Scientist: The target is the cellobiose-specific IIB component of a PTS system from Bacilli: MSEMNIMLVCSAGMSTSMLVSAMKKEIKNMELEANVFAKPSTEAIEYAETEEVSVLLLGPQVKFMESRFKESLEGKNIPIAVIDSRNYGTMNGKKVLQQALDLANK

The starting binder is an antibody Fv: VH: EVQLVQSGAEVKKPGESLKISCKGSGYDFLYTYLGWVRQMPGKGLEWMGIIFIIFSNIRYSPSFQGQVTISADKSITTAYLQWSSLKASDTAMYYCARDNKDYGFAYWGQGTLVTVSS VL: DIVMTQTPLSSPVTLGQPASISCRSSQSLLDSDGNNRLSWLQQRPGQPPRLLIYDASNRFSGVPDRFSGSGAGTDFTLKISRVEAEDVGVYYCMQDLQYPHTFGGGTKVEIK

A model of the two together, with the target as the first chain:
């Protein structure tokens, strides 16, 4: 039985570690059964093909890759969306987490 | 505040069907595990199975596989335990409990007493 | 399945005196993160179970400090430093290392 796995996709050479940490803190505060982690765009498709991913959120800097992710992961039943750029820029872990949860519940 | 509220006591006859409920509130019910626990009269606790609500991923104890059905309705934050044909040996108290990865069974429903007699 | 064995079956105690309950598992409860996946539950007469201790030794929120858990691997102990009237009930250990989760048979604490 798998819990909820939230993958954030970032551009190569950019760090989302503060956003991931903020989201992890919120997950713990809400006592949710979820994990969050980040992968660079160069690794993300292969990871999602071989590992369990429940929701995939693209950083705004890799928004242009959205179609490629949806095509490459067709048949995996993984909801894919771009992180709200305002919430990404402010490292708003609570709101980015909520975006992921809402996406999973569609 | 975290609450798990179960449906009321049931008196049934052998062969009848039954569906009891557990409604969660005060937390994000969907993104959690919910377990069911049986306690026969005067006996200890038995783990029956678990569901991860949002995806309806279910695991049964081998002792209960095929004996009951665990399910959920996400739209009303409610989980269910269901029998298609009750037996007298199903007479017991049934608890739902939130199964937390860090704390285990930290939150429990009040219990539903099921009495099955001819 | 992991078998959980509790002793004693019944523990009559004098009010204000300590009580000690043992739980043994058929295999180690240590997980890959170094946590012993053992909980202690209290069930007062007519009530649902209540979590007291998680990860063998951590008190859950709202649990009085007269309750303490110890042990590791396969041998665990719940202690009540001074038993009060409200502590009457049945105490269960439980493992959540693997499915199916399993409980000990219970220990009844009563005032003599």
């Amino acid at each position: 039985m798998s819990e909820m796995n939230i993958m954030l996709v970032c551009s190569a050479g950019m760090s989302t570690s503060m956003l991931v940490s903020a989201m992890k803190k919120e997950i713990k505060n809400m006592e949710l059964e979820a994990n969050v982690f980040a992968k660079p765009s160069t690794e993300a498709i292969e990871y999602a093909e071989t590992e369990e991913v429940s929701v995939l959120l693209l950083g705004p800097q890799v928004k242009f890759m959205e179609s490629r992710f949806k095509e490459s992961l067709e048949g995996k039943n993984i909801p894919i969306a771009v992180i709200d750029s305002r919430n990404y820029g402010t490292m708003n872990g609570k709101k980015v987490l909520q975006q992921a949860l809402d996406l999973a519940n569609k | 505040e975290v609450q798990l509220v179960q449906s009321g006591a049931e008196v049934k006859k052998p062969g009848e069907s039954l569906k009891i409920s557990c409604k969660g509130s005060g937390y994000d019910f969907l993104y959690t595990y919910l377990g069911w626990v049986r306690q026969m009269p005067g006996k200890g606790l038995e783990w029956m199975g678990i569901i991860f609500i949002i995806f309806s991923n279910i695991r049964y104890s081998p002792s209960f596989q095929g004996q009951v059905t665990i399910s959920a309705d996400k739209s009303i934050t409610t989980a269910y335990l269901q029998w298609s044909s009750l037996k007298a040996s199903d007479t017991a108290m049934y608890y739902c409990a939130r199964d937390n990865k860090d704390y285990g069974f930290a939150y429990w429903g009040q219990g539903t007493l099921v009495t099955v007699s001819s | 399945d992991i078998v959980m064995t509790q002793t004693p079956l019944s523990s009559p105690v004098t009010l204000g005196q300590p009580a000690s309950i043992s739980c043994r598992s058929s295999q180690s409860l240590l997980d890959s993160d170094g946590n012993n996946r053992l909980s202690w539950l209290q069930q007062r007469p007519g009530q649902p179970p209540r979590l007291l201790i998680y990860d063998a030794s951590n008190r859950f929120s709202g649990v009085p400090d007269r309750f303490s858990g110890s042990g590791a691997g396969t041998d665990f102990t719940l202690k009540i430093s001074r038993v009060e009237a409200e502590d009457v009930g049945v105490y269960y250990c439980m493992q959540d290392l693997q499915y199916p989760h399993t409980f000990g048979g219970g220990t009844k604490v009563e005032i003599k």

How does it sit on the target?

Colleague: The structures and binding effects here are all computed by a model, not measured. H: and L: mark the binder's heavy and light chains, unprefixed residues are the target's, and numbering is sequential along each chain.

The heavy chain makes nearly all the contacts. In CDR-H1, H:Tyr31 rests against Met4 and Leu101, while H:Tyr33 lies along Met1, Glu3 and Glu33. CDR-H2 covers the target's N-terminal stretch with H:Phe52 and H:Phe55. From CDR-H3, H:Arg98 and H:Lys101 form salt bridges with Glu31 and Glu3, respectively.

Scientist: H:Ile54 leans on Asn105, in a target helix. Does H:Ile54Leu weaken or strengthen the grip?

Colleague: It is predicted to weaken it greatly, leaving no reliable pose. Leucine is the same size but branches differently, so shape probably matters here.

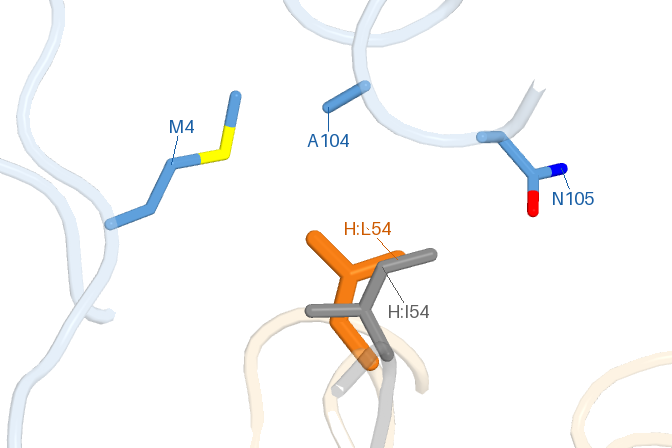
H:Ile54Leu is overlaid on the parent pose, with the old side chain gray, the new one orange, and target Met4, Ala104 and Asn105 blue. The close-ups each come from a single predicted structure, whose polar contacts are dashed; the text goes by what most predictions agree on, which may be fewer bonds.

Scientist: H:Phe52 contacts Met1, Glu3, Met4 and Glu33, while H:Asn57 grazes Met1 and Ser2. Does H:Phe52Thr with H:Asn57Leu leave binding intact?

Colleague: No, predicted binding is badly impaired, and the binder's placement becomes uncertain. Threonine probably cannot cover what the ring does, though this step doesn't separate the two changes.

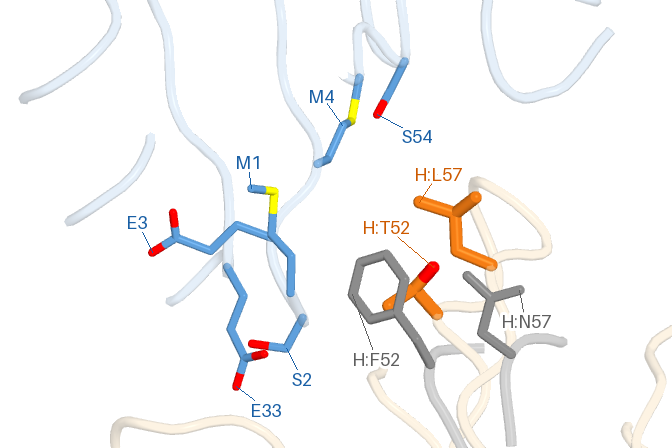
H:Phe52Thr and H:Asn57Leu are shown with target Met1, Ser2, Glu3, Met4 and Glu33.

Scientist: H:Ile50 sits against Met1, which L:Tyr99 only brushes. Could H:Ile50Val with L:Tyr99Phe weaken the interaction?

Colleague: Unlikely; it is expected to stay similar, and the parent sequence is kept. The shorter valine loses steady contact while the phenylalanine settles against Met1, so one nonpolar contact may replace another.

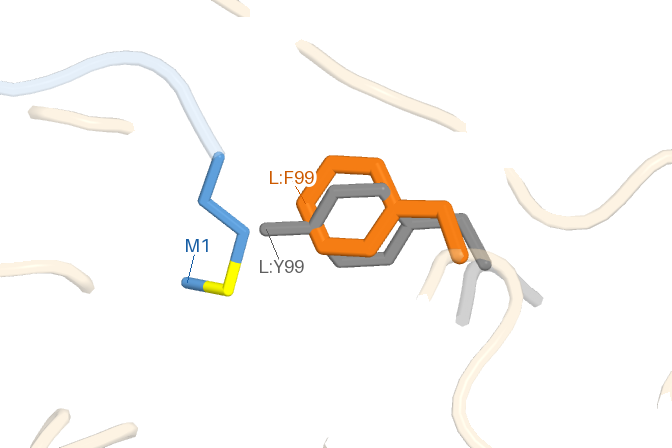
L:Tyr99Phe is shown beside target Met1.

Scientist: Back at the two residues covering Met1, would H:Ile50Met with H:Phe52Trp tighten or loosen the grip?

Colleague: Loosen it sharply, in the prediction, with no convincing pose. A longer chain beside a larger ring may crowd the target's N-terminus, but either change could be responsible.

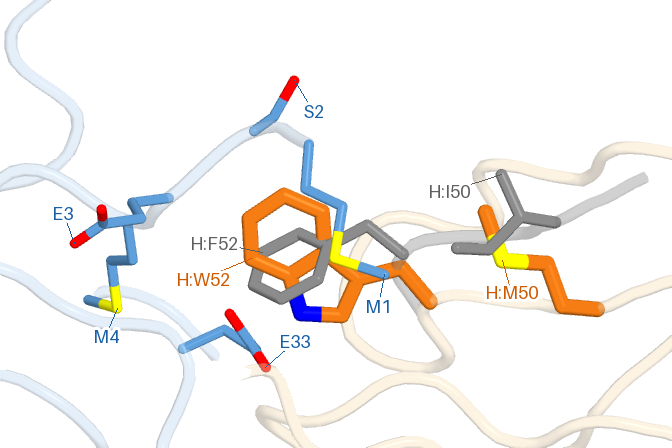
H:Phe52Trp and H:Ile50Met appear with target Met1, Glu3, Met4 and Glu33.

Scientist: H:Phe55 lies against Met4 and Ser54, and H:Asn100 skims Glu31 and Glu33. Does binding get worse or better with H:Phe55Trp and H:Asn100Gly?

Colleague: Far worse, the model predicts, and no dependable complex emerges. Tryptophan may be too bulky, or glycine may make CDR-H3 too flexible.

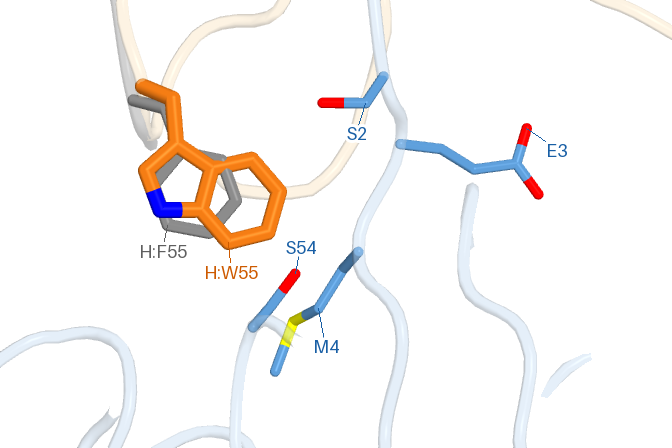
H:Phe55Trp is overlaid on the parent pose near target Met4 and Ser54.

Scientist: H:Asp28 touches Leu32. With H:Asp28Leu, is binding tightened or loosened?

Colleague: Tightened, by the look of the prediction, and the change enters the parent sequence. Leucine keeps the Leu32 contact and also reaches Met30. These two hydrophobic side chains probably suit a nonpolar neighbour better than a carboxylate, which is costly to shield from water.

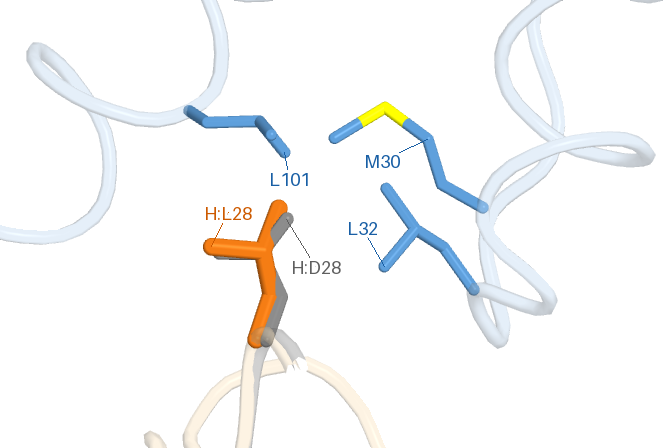
H:Asp28Leu is shown with target Met30, Leu32 and Leu101.

Scientist: H:Arg98 pairs with the charge of Glu31 and hydrogen bonds to its backbone. Does H:Arg98Asn weaken or strengthen the grip?

Colleague: It weakens the modelled grip severely, and no trustworthy pose remains. Asparagine is neutral and probably too short to reach that target loop.

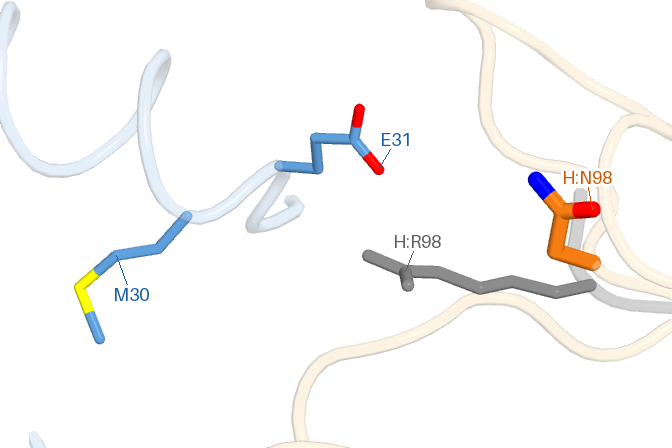
H:Arg98Asn is overlaid on the parent pose near target Met30 and Glu31.

Scientist: Does H:Arg98Tyr, replacing the same partner of Glu31, leave binding intact?

Colleague: No, computed binding is again much poorer, without a clear pose. Tyrosine is longer than asparagine and can donate a hydrogen bond, which suggests that the position needs positive charge or flexibility as well.

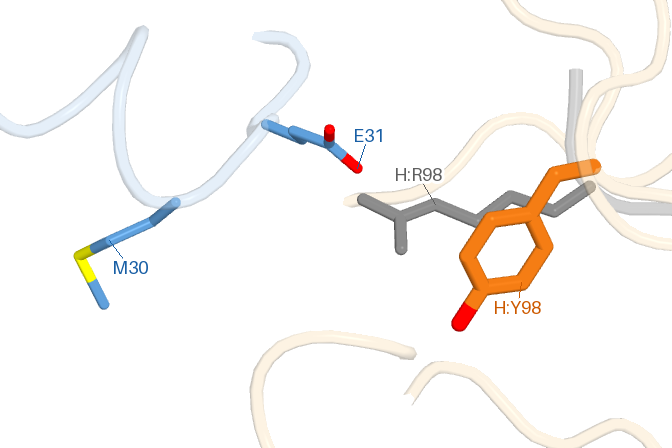
H:Arg98Tyr is overlaid on the parent pose beside target Met30 and Glu31.

Scientist: Could H:Phe55Met, replacing the ring against Met4 and Ser54, weaken the interaction?

Colleague: Yes, it is predicted to weaken it. Methionine only grazes Glu3, Met4 and Ser54. H:Tyr33 trades its packing against Glu3 for a hydrogen bond to the Ser2 backbone, H:Ile54 leaves Ala104, and the framework residue H:Lys74 loses its hydrogen bond to Asn105. The ring may therefore help seat its neighbours.

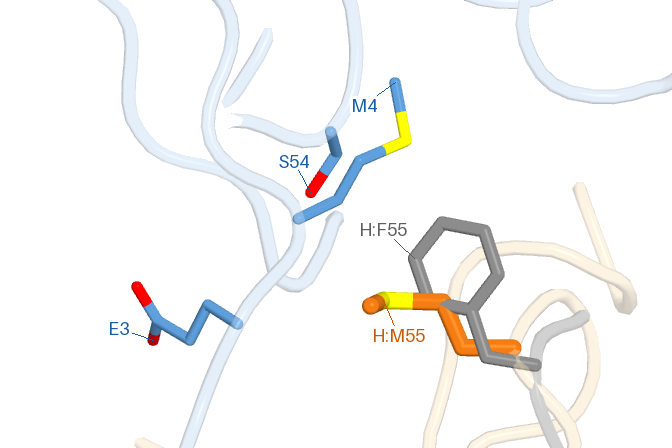
H:Phe55Met appears with target Glu3, Met4 and Ser54.

Scientist: At that same contact, would H:Phe55Leu tighten or loosen the grip?

Colleague: Loosen it, according to the model. Leucine also makes only glancing contact, H:Tyr33 shifts in the same way, and the H:Lys74 bond is lost again. Hydrophobicity alone seems unable to replace the broad, flat ring.

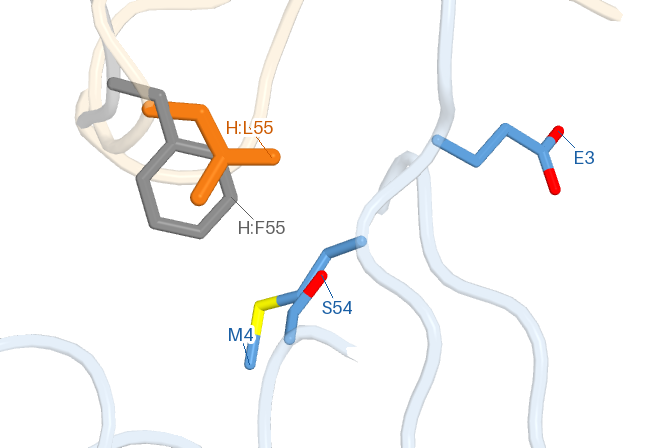
H:Phe55Leu is shown with target Glu3, Met4 and Ser54.

Scientist: H:Tyr103 rests on Glu31, which H:Arg98 also holds. Does binding get worse or better with H:Arg98Lys and H:Tyr103Phe?

Colleague: Most likely neither; predicted binding is about the same, so the parent sequence stands. Lysine keeps both the salt bridge and the backbone hydrogen bond, and phenylalanine keeps the packing. That fits a need for a long, positive side chain at H:98, while the H:Tyr103 hydroxyl looks dispensable.

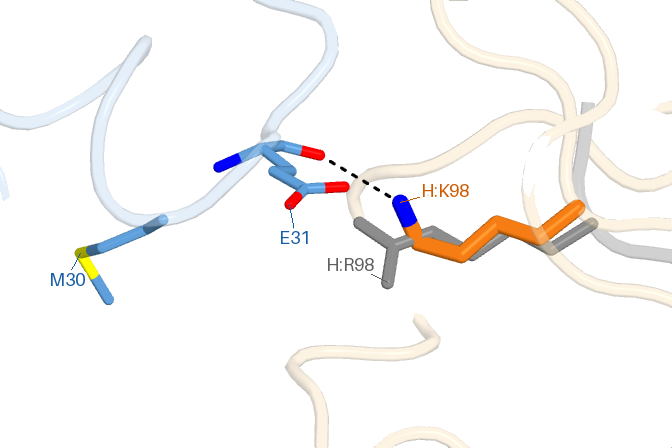
H:Arg98Lys appears beside target Met30 and Glu31.

Scientist: H:Tyr31 lies against Met4 and Leu101 and hydrogen bonds to the Leu101 and Glu33 backbones. H:Lys101 has its Glu3 salt bridge, rests on Glu33, and hydrogen bonds to Glu33 and the Ala34 backbone. With H:Tyr31Phe and H:Lys101Ser, is binding tightened or loosened?

Colleague: Tightened, in the prediction, and both changes join the parent sequence. H:Phe31 loses the bond to Leu101 but keeps the packing and the backbone pairing with Glu33. H:Ser101 gives up Glu3 and Ala34 but bonds to Glu33 through both backbone and side chain.

Elsewhere, H:Ile54 leaves Ala104, while H:Tyr27 gains hydrogen bonds to the Asp102 side chain and the Leu101 and Asp102 backbones. Removing the H:Tyr31 hydroxyl may let H:Tyr27 approach that helix, but neither change can be credited alone.

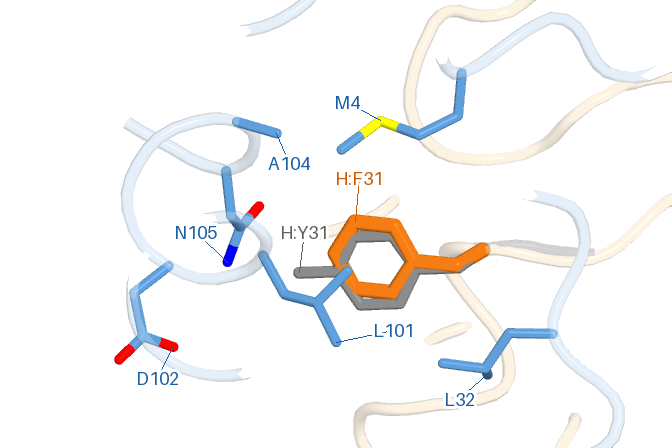
H:Tyr31Phe is shown with target Met4, Leu32, Leu101 and Asp102.

Scientist: H:Arg98 now holds Glu31 just by the bond to its backbone. Does H:Arg98Gly weaken or strengthen the grip?

Colleague: It is expected to weaken it drastically, with no settled pose. Even without a modelled salt bridge, the long side chain appears important, perhaps for supporting CDR-H3 as well as reaching Glu31.

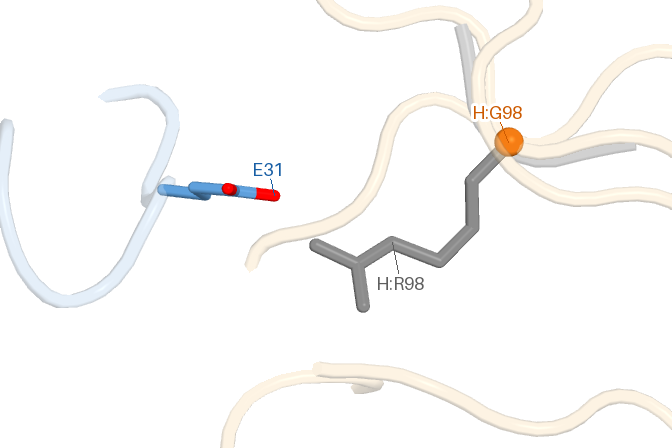
H:Arg98Gly is overlaid on the parent pose near target Glu31.

Scientist: H:Phe31 nestles against Met4 and Leu101 and pairs its backbone with Glu33. Does H:Phe31Met leave binding intact?

Colleague: No, predicted binding suffers heavily, and the binder cannot be placed reliably. Tyrosine and phenylalanine both fit here, so a rigid aromatic ring is probably what bridges those two hydrophobic residues.

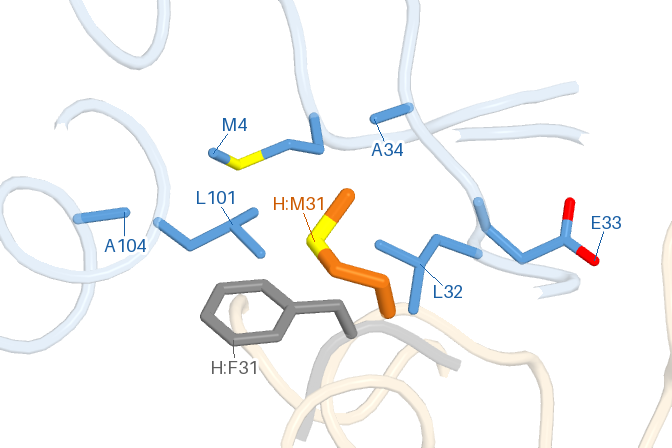
H:Phe31Met is overlaid on the parent pose among target Met4, Leu32, Glu33 and Leu101.

Scientist: Could H:Phe55Ala, at the contact with Met4 and Ser54, weaken the interaction?

Colleague: Yes, the model predicts a large loss and finds no credible pose. Alanine fares worse than methionine or leucine, plausibly because a methyl group fills even less of the ring's space.

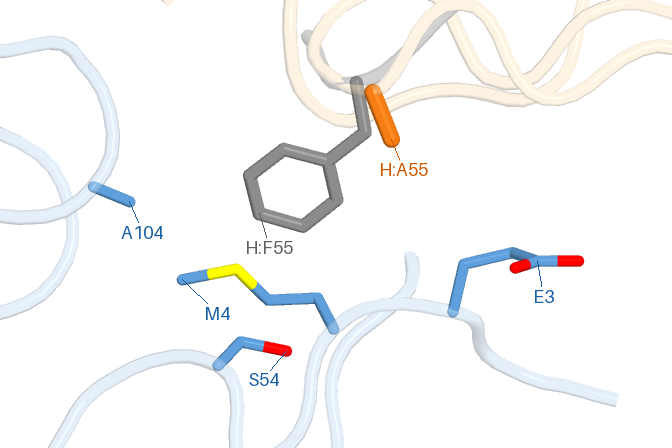
H:Phe55Ala is overlaid on the parent pose near target Glu3, Met4 and Ser54.

Scientist: H:Ser101 bonds to Glu33 through its backbone and its hydroxyl. Would H:Ser101Ile tighten or loosen the grip?

Colleague: Loosen it, as computed. Isoleucine keeps the backbone bond but replaces the hydroxyl's bond with nonpolar contact, and a new hydrogen bond from H:Asn100 to Glu33 apparently doesn't compensate. The carboxylate probably prefers a polar partner.

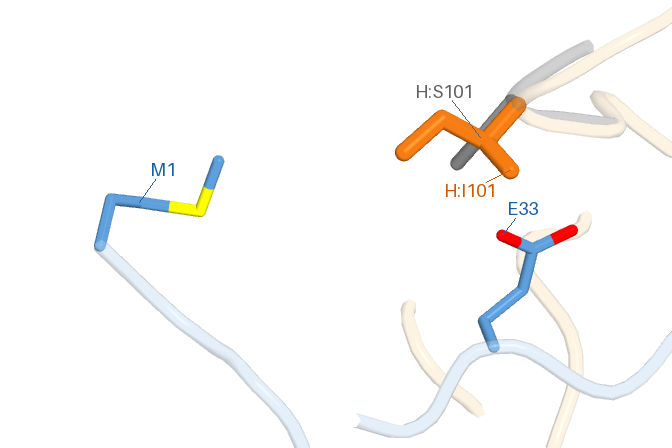
H:Ser101Ile appears with target Met1 and Glu33.

Scientist: Which design comes out best overall?

Colleague: The one carrying H:Asp28Leu, H:Tyr31Phe and H:Lys101Ser. It is predicted to bind far better than the start, with moderate confidence in its modelled interface.

Its sequence is: VH: EVQLVQSGAEVKKPGESLKISCKGSGYLFLFTYLGWVRQMPGKGLEWMGIIFIIFSNIRYSPSFQGQVTISADKSITTAYLQWSSLKASDTAMYYCARDNSDYGFAYWGQGTLVTVSS VL: DIVMTQTPLSSPVTLGQPASISCRSSQSLLDSDGNNRLSWLQQRPGQPPRLLIYDASNRFSGVPDRFSGSGAGTDFTLKISRVEAEDVGVYYCMQDLQYPHTFGGGTKVEIK

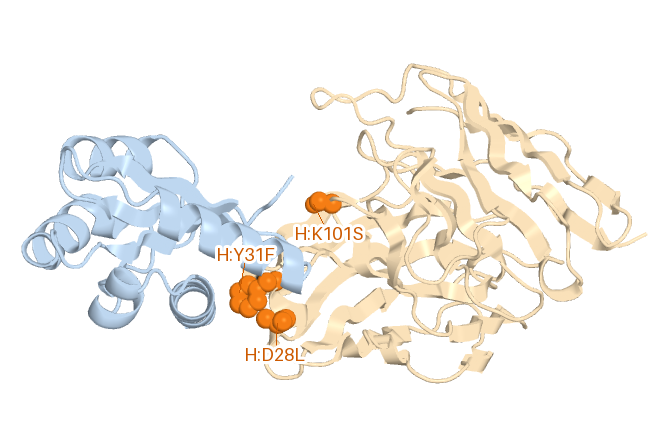
The whole final complex shows the target in pale blue and the binder in pale orange, with side chains that differ from the start as orange spheres.

Scientist: So what does this target want from a binder?

Colleague: The predictions favor aromatic rings around Met4, with phenylalanine at H:31 and H:55 and, on less direct evidence, at H:52. They also favor leucine at H:28, against Met30 and Leu32, and isoleucine at H:54, against Asn105.

For the target's acidic loop, they favor a long, positive side chain at H:98 to reach Glu31, and a small hydrogen bond donor such as serine at H:101 for Glu33, though serine's gain is seen only alongside H:Phe31. H:Tyr27, H:Tyr33, H:Asn57, H:Lys74 and H:Tyr107 supply further modelled hydrogen bonds.

They argue against replacing the rings at H:31 or H:55 with nonaromatic side chains, making H:98 neutral, or putting a branched hydrophobic residue at H:101. Extra bulk also looks risky, since tryptophan at H:52 or H:55 fares poorly, although each comes with a second change.